# Designing a minibinder against a NUDIX hydrolase

The target was a NUDIX family hydrolase from Mycobacteriales.

Target sequence: MDEVVQRVAAYQPRSLPPDGMRAATALVLCAEPEPLFVVIRRATRHGDPWSGHAALPGGRCDKSDVDAAATARRETHEEIGLIVGEPVGQLDDIGGRFHKGVVTPVVFQISRAQPLHPDPREVAAAHWVPLSLLEDPKRRTRHPHRKIGPWPAWDYQTGDVPPLDSLIIWGLTHRILSNFLDVIDPAR

Starting binder: NEEDEENRRRLWRRLRRLGLSKEEIELFIDFVKDNPEYVKALANEMSEEELEEKVFWFFFHVMPQ

Structure prediction before any mutation:
């Protein structure tokens, strides 16, 4: 974990100018009991096709937020009850190809995995996911969405007692985590 | 049916007012069209702010760059 944090802290992220809506996400890391990061499962509303999708904590920037780190910290606390401190650093801004907007991923560290308290209005479930998932070829898969085509993804099996439920990490979240992996291991 | 078509046309106009291009509107509607109740909610029930946020996350989550 110390090397991971050092590489993120030294990384010079690509920044994008303001363009439409701004949002921030939080990549929250911990060292204990093992290297873990937080993923949430989005809550359901009106049969929303987004129901149950994997995401990082985050949301749109608010006028009261002084920067992206403030947005990511506020949303993390609101969505899952987790208090994080000063950011370790940022990953690259992500701009829209088809629509205006910028997403800024912000990296935080806490020493130990703490219980997560999802707000059921926004979050259906929250998980501490092993960083080793991102390196395991057996967990690589494709997102099954027929209308969009096959997308690279990771399959995280949730729970401790069978039958386990799959949390498919794809799309924006997969792109953020791929940038993270490039930052911490540029030779990969 | 006629109600579903009317809801899709109303949604199209709302998305146009948000500043979406024809291509953006077609992508979004194609994604949601198989859920007529959701289309109805998007067309008639959601605030402009809520609709704008759904559009934003669609293009970042579903249409990866």
């Amino acid at each position: 974990m110390d090397e991971v944090v050092q590489r993120v802290a030294a990384y010079q992220p690509r920044s994008l100018p303001p363009d439409g809506m701004r949002a921030a996400t939080a990549l929250v890391l911990c060292a204990e009991p093992e290297p873990l990061f937080v993923v949430i499962r989005r809550a359901t509303r009106h049969g929303d096709p987004w129901s149950g999708h994997a995401a990082l904590p985050g949301g749109r920037c608010d006028k009261s937020d002084v920067d992206a780190a403030a947005t990511a910290r506020r949303e993390t606390h609101e969505e899952i009850g987790l208090i994080v401190g000063e950011p370790v650093g940022q990953l690259d801004d992500i701009g829209g190809r088809f629509h205006k907007g910028v997403v800024t991923p912000v990296v935080f560290q806490i020493s130990r995995a703490q219980p997560l308290h999802p707000d059921p209005r926004e979050v259906a479930a929250a998980h501490w996911v092993p960083l080793s998932l991102l390196e395991d070829p057996k967990r690589r898969t494709r997102h099954p969405h027929r209308k969009i085509g096959p997308w690279p993804a990771w399959d995280y099996q949730t729970g401790d007692v069978p039958p386990l439920d799959s949390l498919i990490i794809w799309g924006l979240t997969h792109r953020i985590l791929s940038n993270f992996l490039d930052v911490i291991d540029p030779a990969r | 049916n006629e109600e579903d078509e009317e809801n899709r046309r109303r949604l199209w106009r709302r998305l146009r007012r948000l500043g979406l291009s024809k291509e953006e509107i077609e992508l979004f509607i194609d994604f949601v069209k198989d859920n007529p109740e959701y289309v109805k909610a998007l067309a008639n029930e959601m605030s402009e702010e809520e609709l704008e946020e759904k559009v934003f996350w669609f293009f970042f989550h579903v249409m990866p760059q």

All structures and binding effects described here were predicted by computation, not measured in a laboratory.

## Trial 1

Mutating aspartate 30 to asparagine, phenylalanine 58 to leucine and valine 62 to methionine was predicted to be detrimental relative to the start, which remained the working design. Binder Phe58 and Val62 had both rested against target Trp50. The smaller Leu58 only grazed it, and Met62 turned to target Phe98, so poorer coverage of the tryptophan may have contributed.

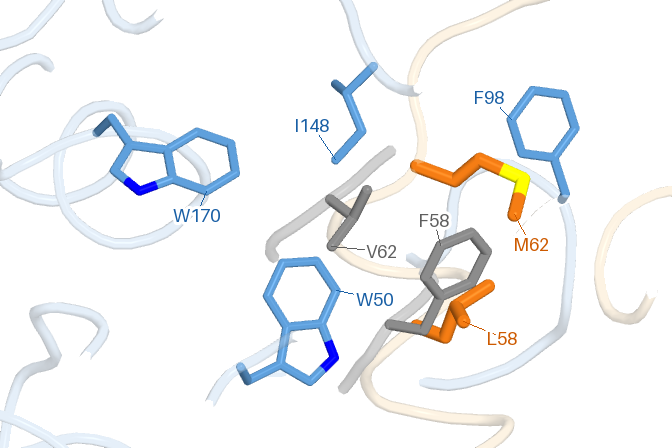
Valine 62 to methionine and phenylalanine 58 to leucine (old side chains gray, new orange), with target Trp50 and Phe98 in blue. In every panel, a dashed line is a polar contact in that particular model; some don't hold up in repeat predictions, and the text doesn't count them.

## Trial 2

The model estimated that asparagine 7 to aspartate with asparagine 35 to phenylalanine boosted binding. Position 7 made no lasting contact in either form. Loop residue 35 traded a hydrogen bond to the target's Gly47 backbone for packing across Gly47, Asp48 and Pro49, a surface that plausibly suited an aromatic ring. Both mutations entered the working design.

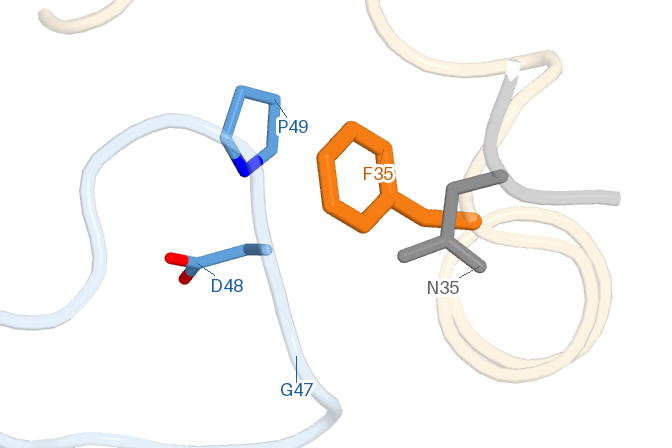
Asparagine 35 to phenylalanine, with target Gly47, Asp48 and Pro49.

## Trial 3

With phenylalanine 31 to glutamate, glutamate 53 to glycine and phenylalanine 58 to leucine, predicted affinity trailed the working design's by far. The original residues had met target His145 through Lys147, Arg60 and Trp50, respectively. No reliable complex emerged, so lost aromatic packing and a helix weakened by glycine were only possible causes.

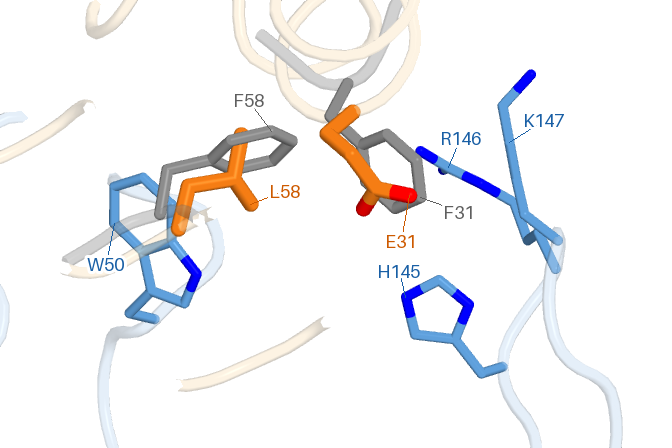
Phenylalanine 31 to glutamate and phenylalanine 58 to leucine, with target Trp50 and His145 through Lys147.

## Trial 4

The binder was altered by glutamate 24 to threonine, lysine 54 to methionine and histidine 61 to valine. Its modelled grip loosened. Position 24 stayed on target Phe98 but lost its hydrogen bond to His99, while position 61 left target Leu172 for His53. These changes may have outweighed removing binder Lys54's positive charge from beside target Arg42.

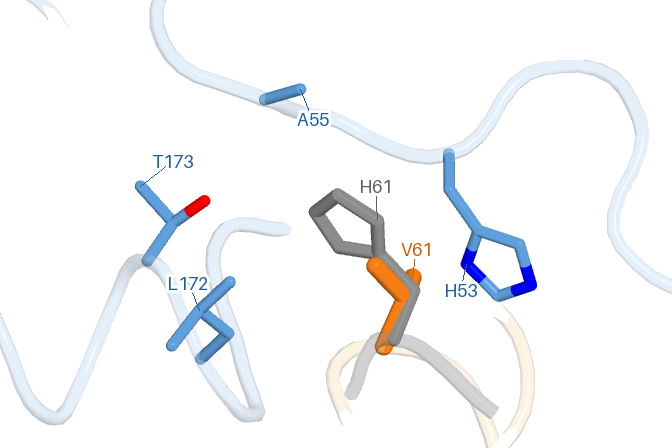
Histidine 61 to valine, with target His53 and Leu172.

## Trial 5

Against the working design, glutamate 24 to leucine with phenylalanine 60 to threonine was computed to be far worse. Binder Phe60, on helix 4, had covered target Ile94, Gly95, Gly96, Gly101, Val103 and Leu172. The small, polar threonine kept only Leu172, and its new hydrogen bond to target His99 apparently did not compensate. Binder Leu24 also lost hold of that histidine.

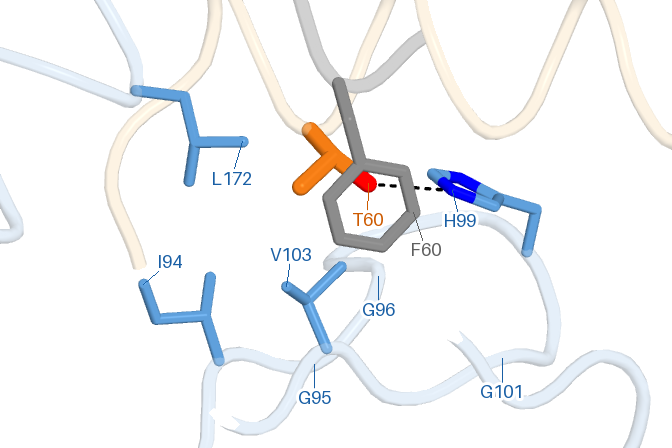
Phenylalanine 60 to threonine, with target Ile94, His99, Val103 and Leu172.

## Trial 6

By the model's reckoning, leucine 20 to tyrosine, aspartate 30 to glutamate and glutamate 52 to threonine made a weaker binder. Position 20 still met target His99. Position 30 kept its salt bridge to target Lys147 but lost Arg146, while position 52 lost its bridge to target Arg60 and scarcely reached Met21. Reduced charge pairing was a plausible cause.

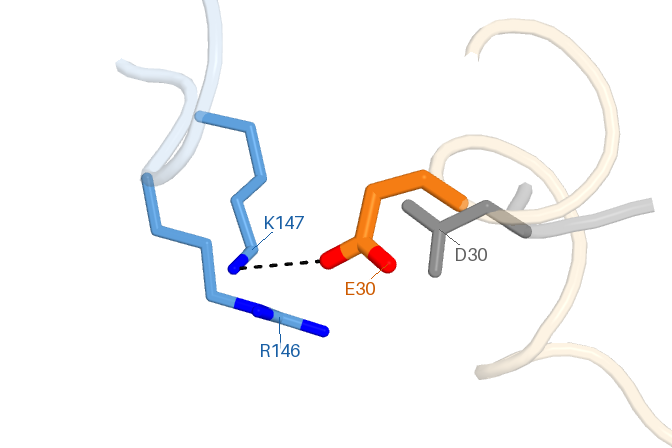
Aspartate 30 to glutamate, with target Arg146 and Lys147.

## Trial 7

Phenylalanine 28 to tyrosine, phenylalanine 35 to glutamine and phenylalanine 60 to alanine were together expected to harm binding. Position 28 stayed outside the interface. Binder Gln35 retained only target Gly47, and binder Ala60 gave up the ring's packing, leaving a backbone hydrogen bond to target Arg175. The binder shifted on the target, perhaps for lack of these aromatic anchors.

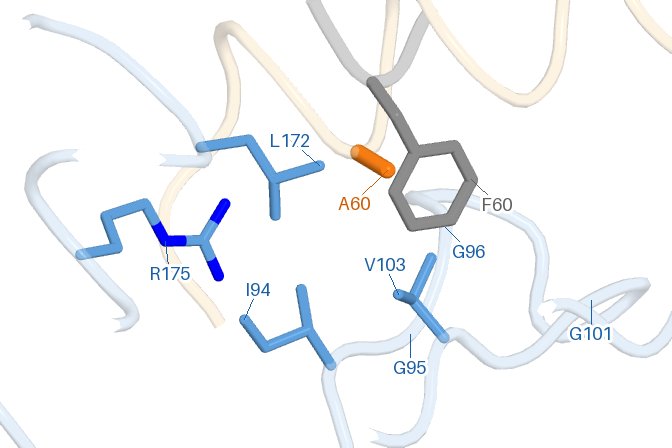
Phenylalanine 60 to alanine, with target Ile94, Val103, Leu172 and Arg175.

## Trial 8

The model estimated that phenylalanine 31 to tyrosine, phenylalanine 60 to methionine and proline 64 to phenylalanine diminished binding. Position 31 moved toward target Pro49 and Trp50, and position 60 retained target Gly95 and Val103. Position 64 abandoned target Ile148, Trp151, Trp170 and Gly171 for Ile94 and Arg175. Losing proline's rigidity may have reshaped the binder's tail, but no mutation's effect was isolated.

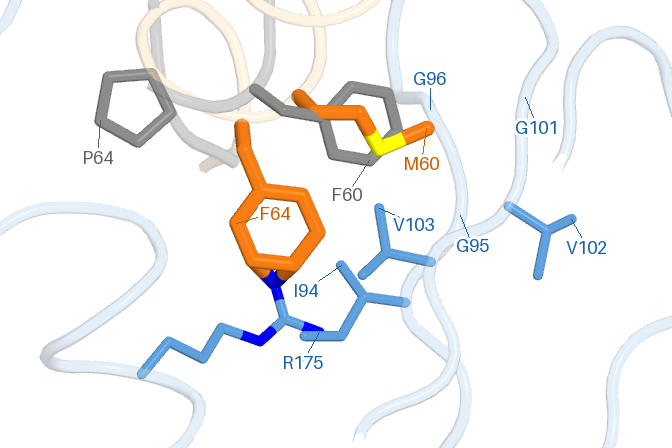
Phenylalanine 60 to methionine and proline 64 to phenylalanine, with target Ile94, Gly95, Val103 and Arg175.

## Trial 9

The computed affinity conferred by phenylalanine 59 to isoleucine and glutamine 65 to tyrosine fell far below the working design's. Binder Phe59 had lain against target Phe98 and His99, whereas isoleucine merely brushed Gly96 and Arg97. Position 65 left those last two residues to pack on target Arg175. Binder Leu20 and Leu27 also disengaged, suggesting that the hold around the target's two rings had opened.

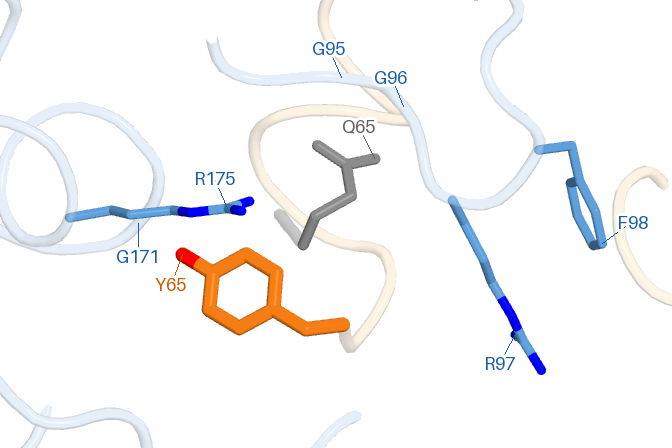
Glutamine 65 to tyrosine, with target Gly96, Arg97 and Arg175.

## Trial 10

The binder received lysine 54 to leucine and phenylalanine 59 to methionine, and its predicted grip loosened greatly. Position 54 had touched target Trp50, and position 59 target Phe98 and His99. Losing the ring at 59 was again a suspect, though the complex was too uncertain to reveal new contacts.

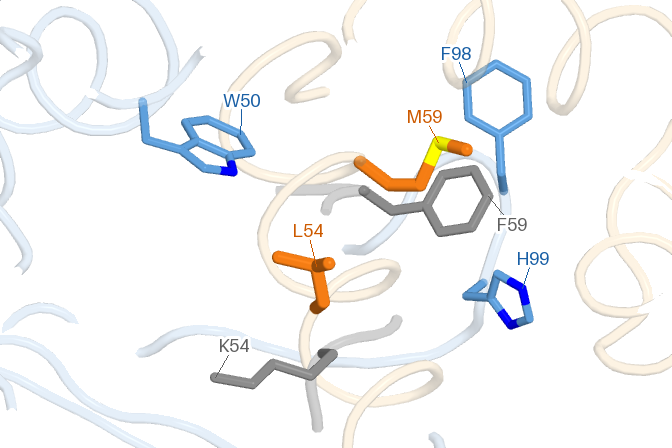
Phenylalanine 59 to methionine and lysine 54 to leucine, with target Trp50, Phe98 and His99.

## Trial 11

Compared with the working design, leucine 20 to tyrosine plus leucine 27 to glycine gave a worse prediction. Position 20 stayed against target His99, but position 27 lost target Phe98. Glycine offered no side chain for packing and may also have destabilized helix 2.

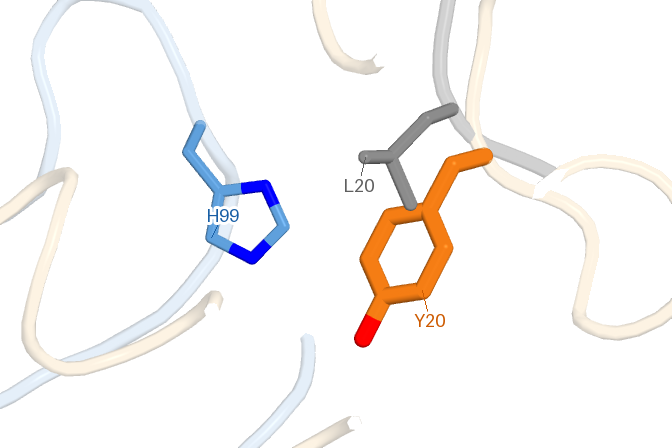
Leucine 20 to tyrosine, with target His99.

## Trial 12

As modelled, the variant with glutamate 53 to arginine and methionine 63 to leucine was a much weaker binder. Position 53 had adjoined target Arg60, and position 63 had spanned target Phe98, His145 and Lys147. Repulsion between arginines or a poor fit for branched leucine was conceivable, but the binder could not be placed reliably.

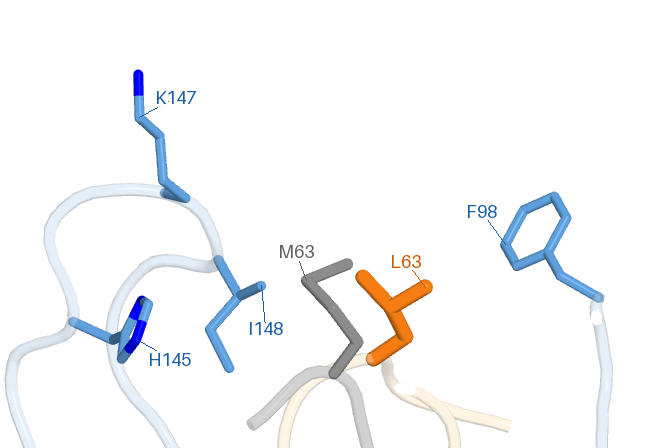
Methionine 63 to leucine, with target Phe98, His145 and Lys147.

## Trial 13

Methionine 46 to phenylalanine was predicted to benefit binding. This loop position had lacked a stable partner, whereas the new ring reached target His46, probably supplying useful aromatic packing. Elsewhere, binder Leu27 switched from target Phe98 to Lys147. The mutation joined the working design.

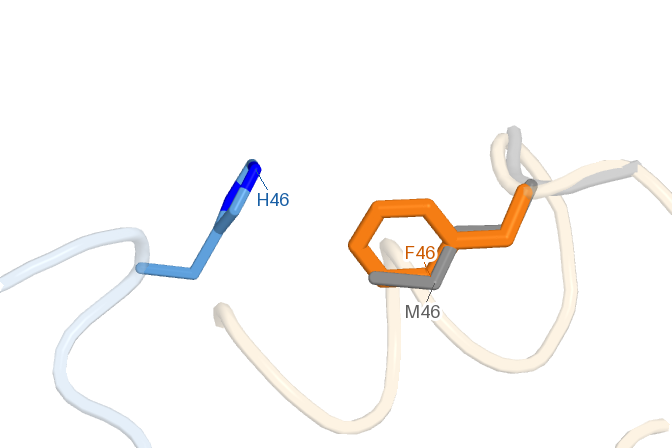
Methionine 46 to phenylalanine, with target His46.

## Trial 14

The model estimated that phenylalanine 35 to leucine, tyrosine 38 to arginine and phenylalanine 56 to tyrosine sharply diminished binding. Position 35 let go of target Asp48 and Pro49, and position 38 lost target His46 and Asp48. Position 56 kept target Met21 but left Ala23, Gly101 and Val103 for His99, perhaps because that nonpolar site disfavored a hydroxyl. The whole binder shifted, obscuring individual effects.

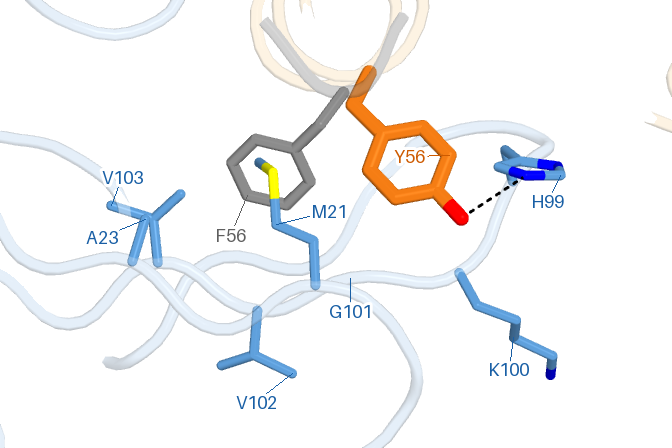
Phenylalanine 56 to tyrosine, with target Met21, Ala23, His99 and Val103.

## Trial 15

The predicted affinity conferred by valine 62 to leucine trailed that of the working design. Leucine kept target Trp50 and added Pro49 and Trp170, yet binder Leu27 and Phe31 lost contacts along target His145 through Lys147. The extra bulk may have improved local packing at the expense of helix 2.

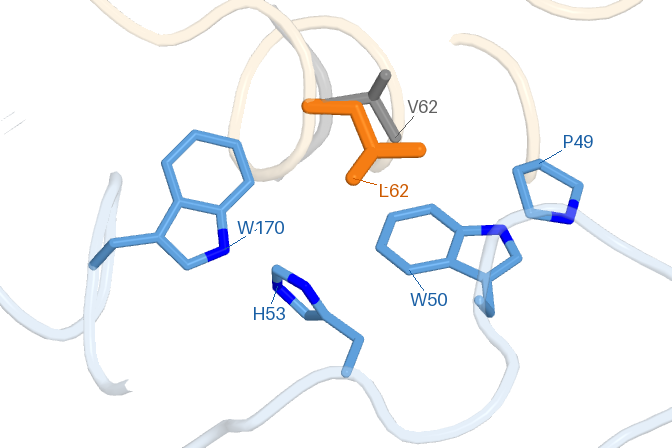
Valine 62 to leucine, with target Pro49, Trp50 and Trp170.

## Trial 16

The binder was altered by histidine 61 to leucine, and its computed grip loosened. Leucine retained target Leu172 and added His53, while binder Leu27 regained target Phe98. The contacts did not explain this result.

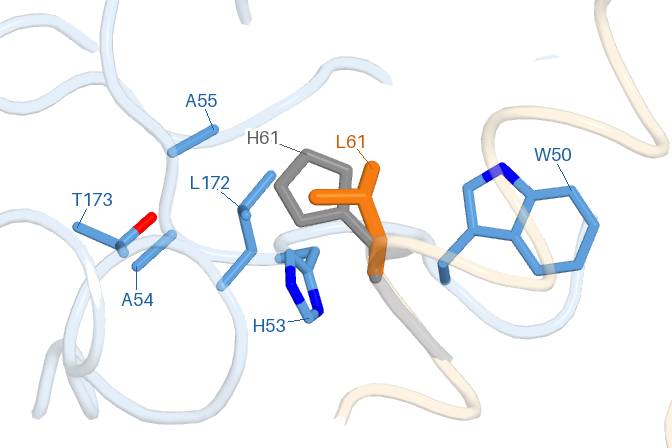
Histidine 61 to leucine, with target His53 and Leu172.

## Trial 17

Against the working design, phenylalanine 60 to methionine, histidine 61 to glutamine and methionine 63 to phenylalanine gave a better prediction. Binder Met60 covered much of the old ring's site, losing target Ile94 and Leu172 but adding Val102. Binder Gln61 met target Trp50 and Trp170, while binder Phe63 packed against target Arg97, Phe98 and Ile148.

Positions 61 and 63 also formed backbone-to-backbone hydrogen bonds with target Leu172 and Arg97, respectively, which may have secured the tail. Met60 had appeared in unsuccessful trial 8, so credit belonged to the combination. All three mutations were kept.

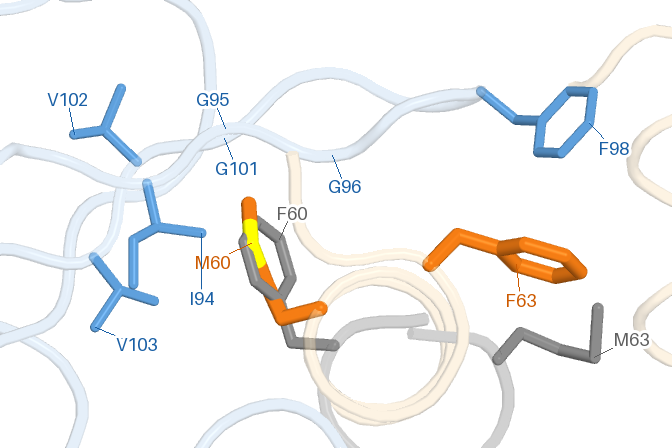
Phenylalanine 60 to methionine and methionine 63 to phenylalanine, with target Gly95, Phe98, Val102 and Val103.

## The resulting design

Best design overall: NEEDEEDRRRLWRRLRRLGLSKEEIELFIDFVKDFPEYVKALANEFSEEELEEKVFWFFMQVFPQ

It carried Asp7, Phe35, Phe46, Met60, Gln61 and Phe63. It was predicted to bind far better than the start, through a confidently modelled interface.

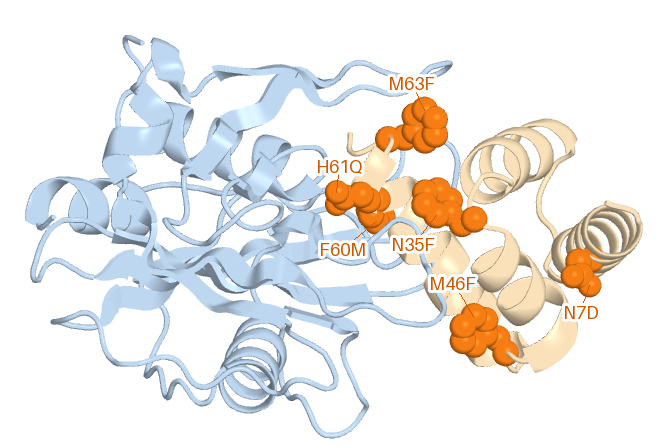
The final complex, with the target pale blue, the binder pale orange and side chains differing from the start as orange spheres.

## What the target wanted

The predictions favored a largely hydrophobic face on binder helix 4. Phe56 and Trp57 lay around target Ala23, Phe58 on target Trp50, and Phe59 on target Phe98 and His99. Position 60 appeared to need a large nonpolar side chain over the target's glycine-rich patch: phenylalanine, or methionine alongside Gln61 and Phe63. Compact valine was preferred at 62.

Around this core, the predictions favored aromatic rings at binder positions 31, 35, 38 and 46, along the target loop from His46 to Trp50. Binder Leu20, Glu24 and Leu27 flanked target Phe98 and His99. Acidic binder residues met the target's positive charges, with 30 and 34 facing Lys147 and Arg146, and 49 and 53 facing Arg60.

The clearest substitutions to avoid were leucine at 61 or 62, each tested alone. Less certainly, because the mutations came in groups, the predictions disfavored removing rings at 31, 35, 38, 58 or 59, adding a hydroxyl at 56, placing a small residue at 60, and introducing glycine into helices.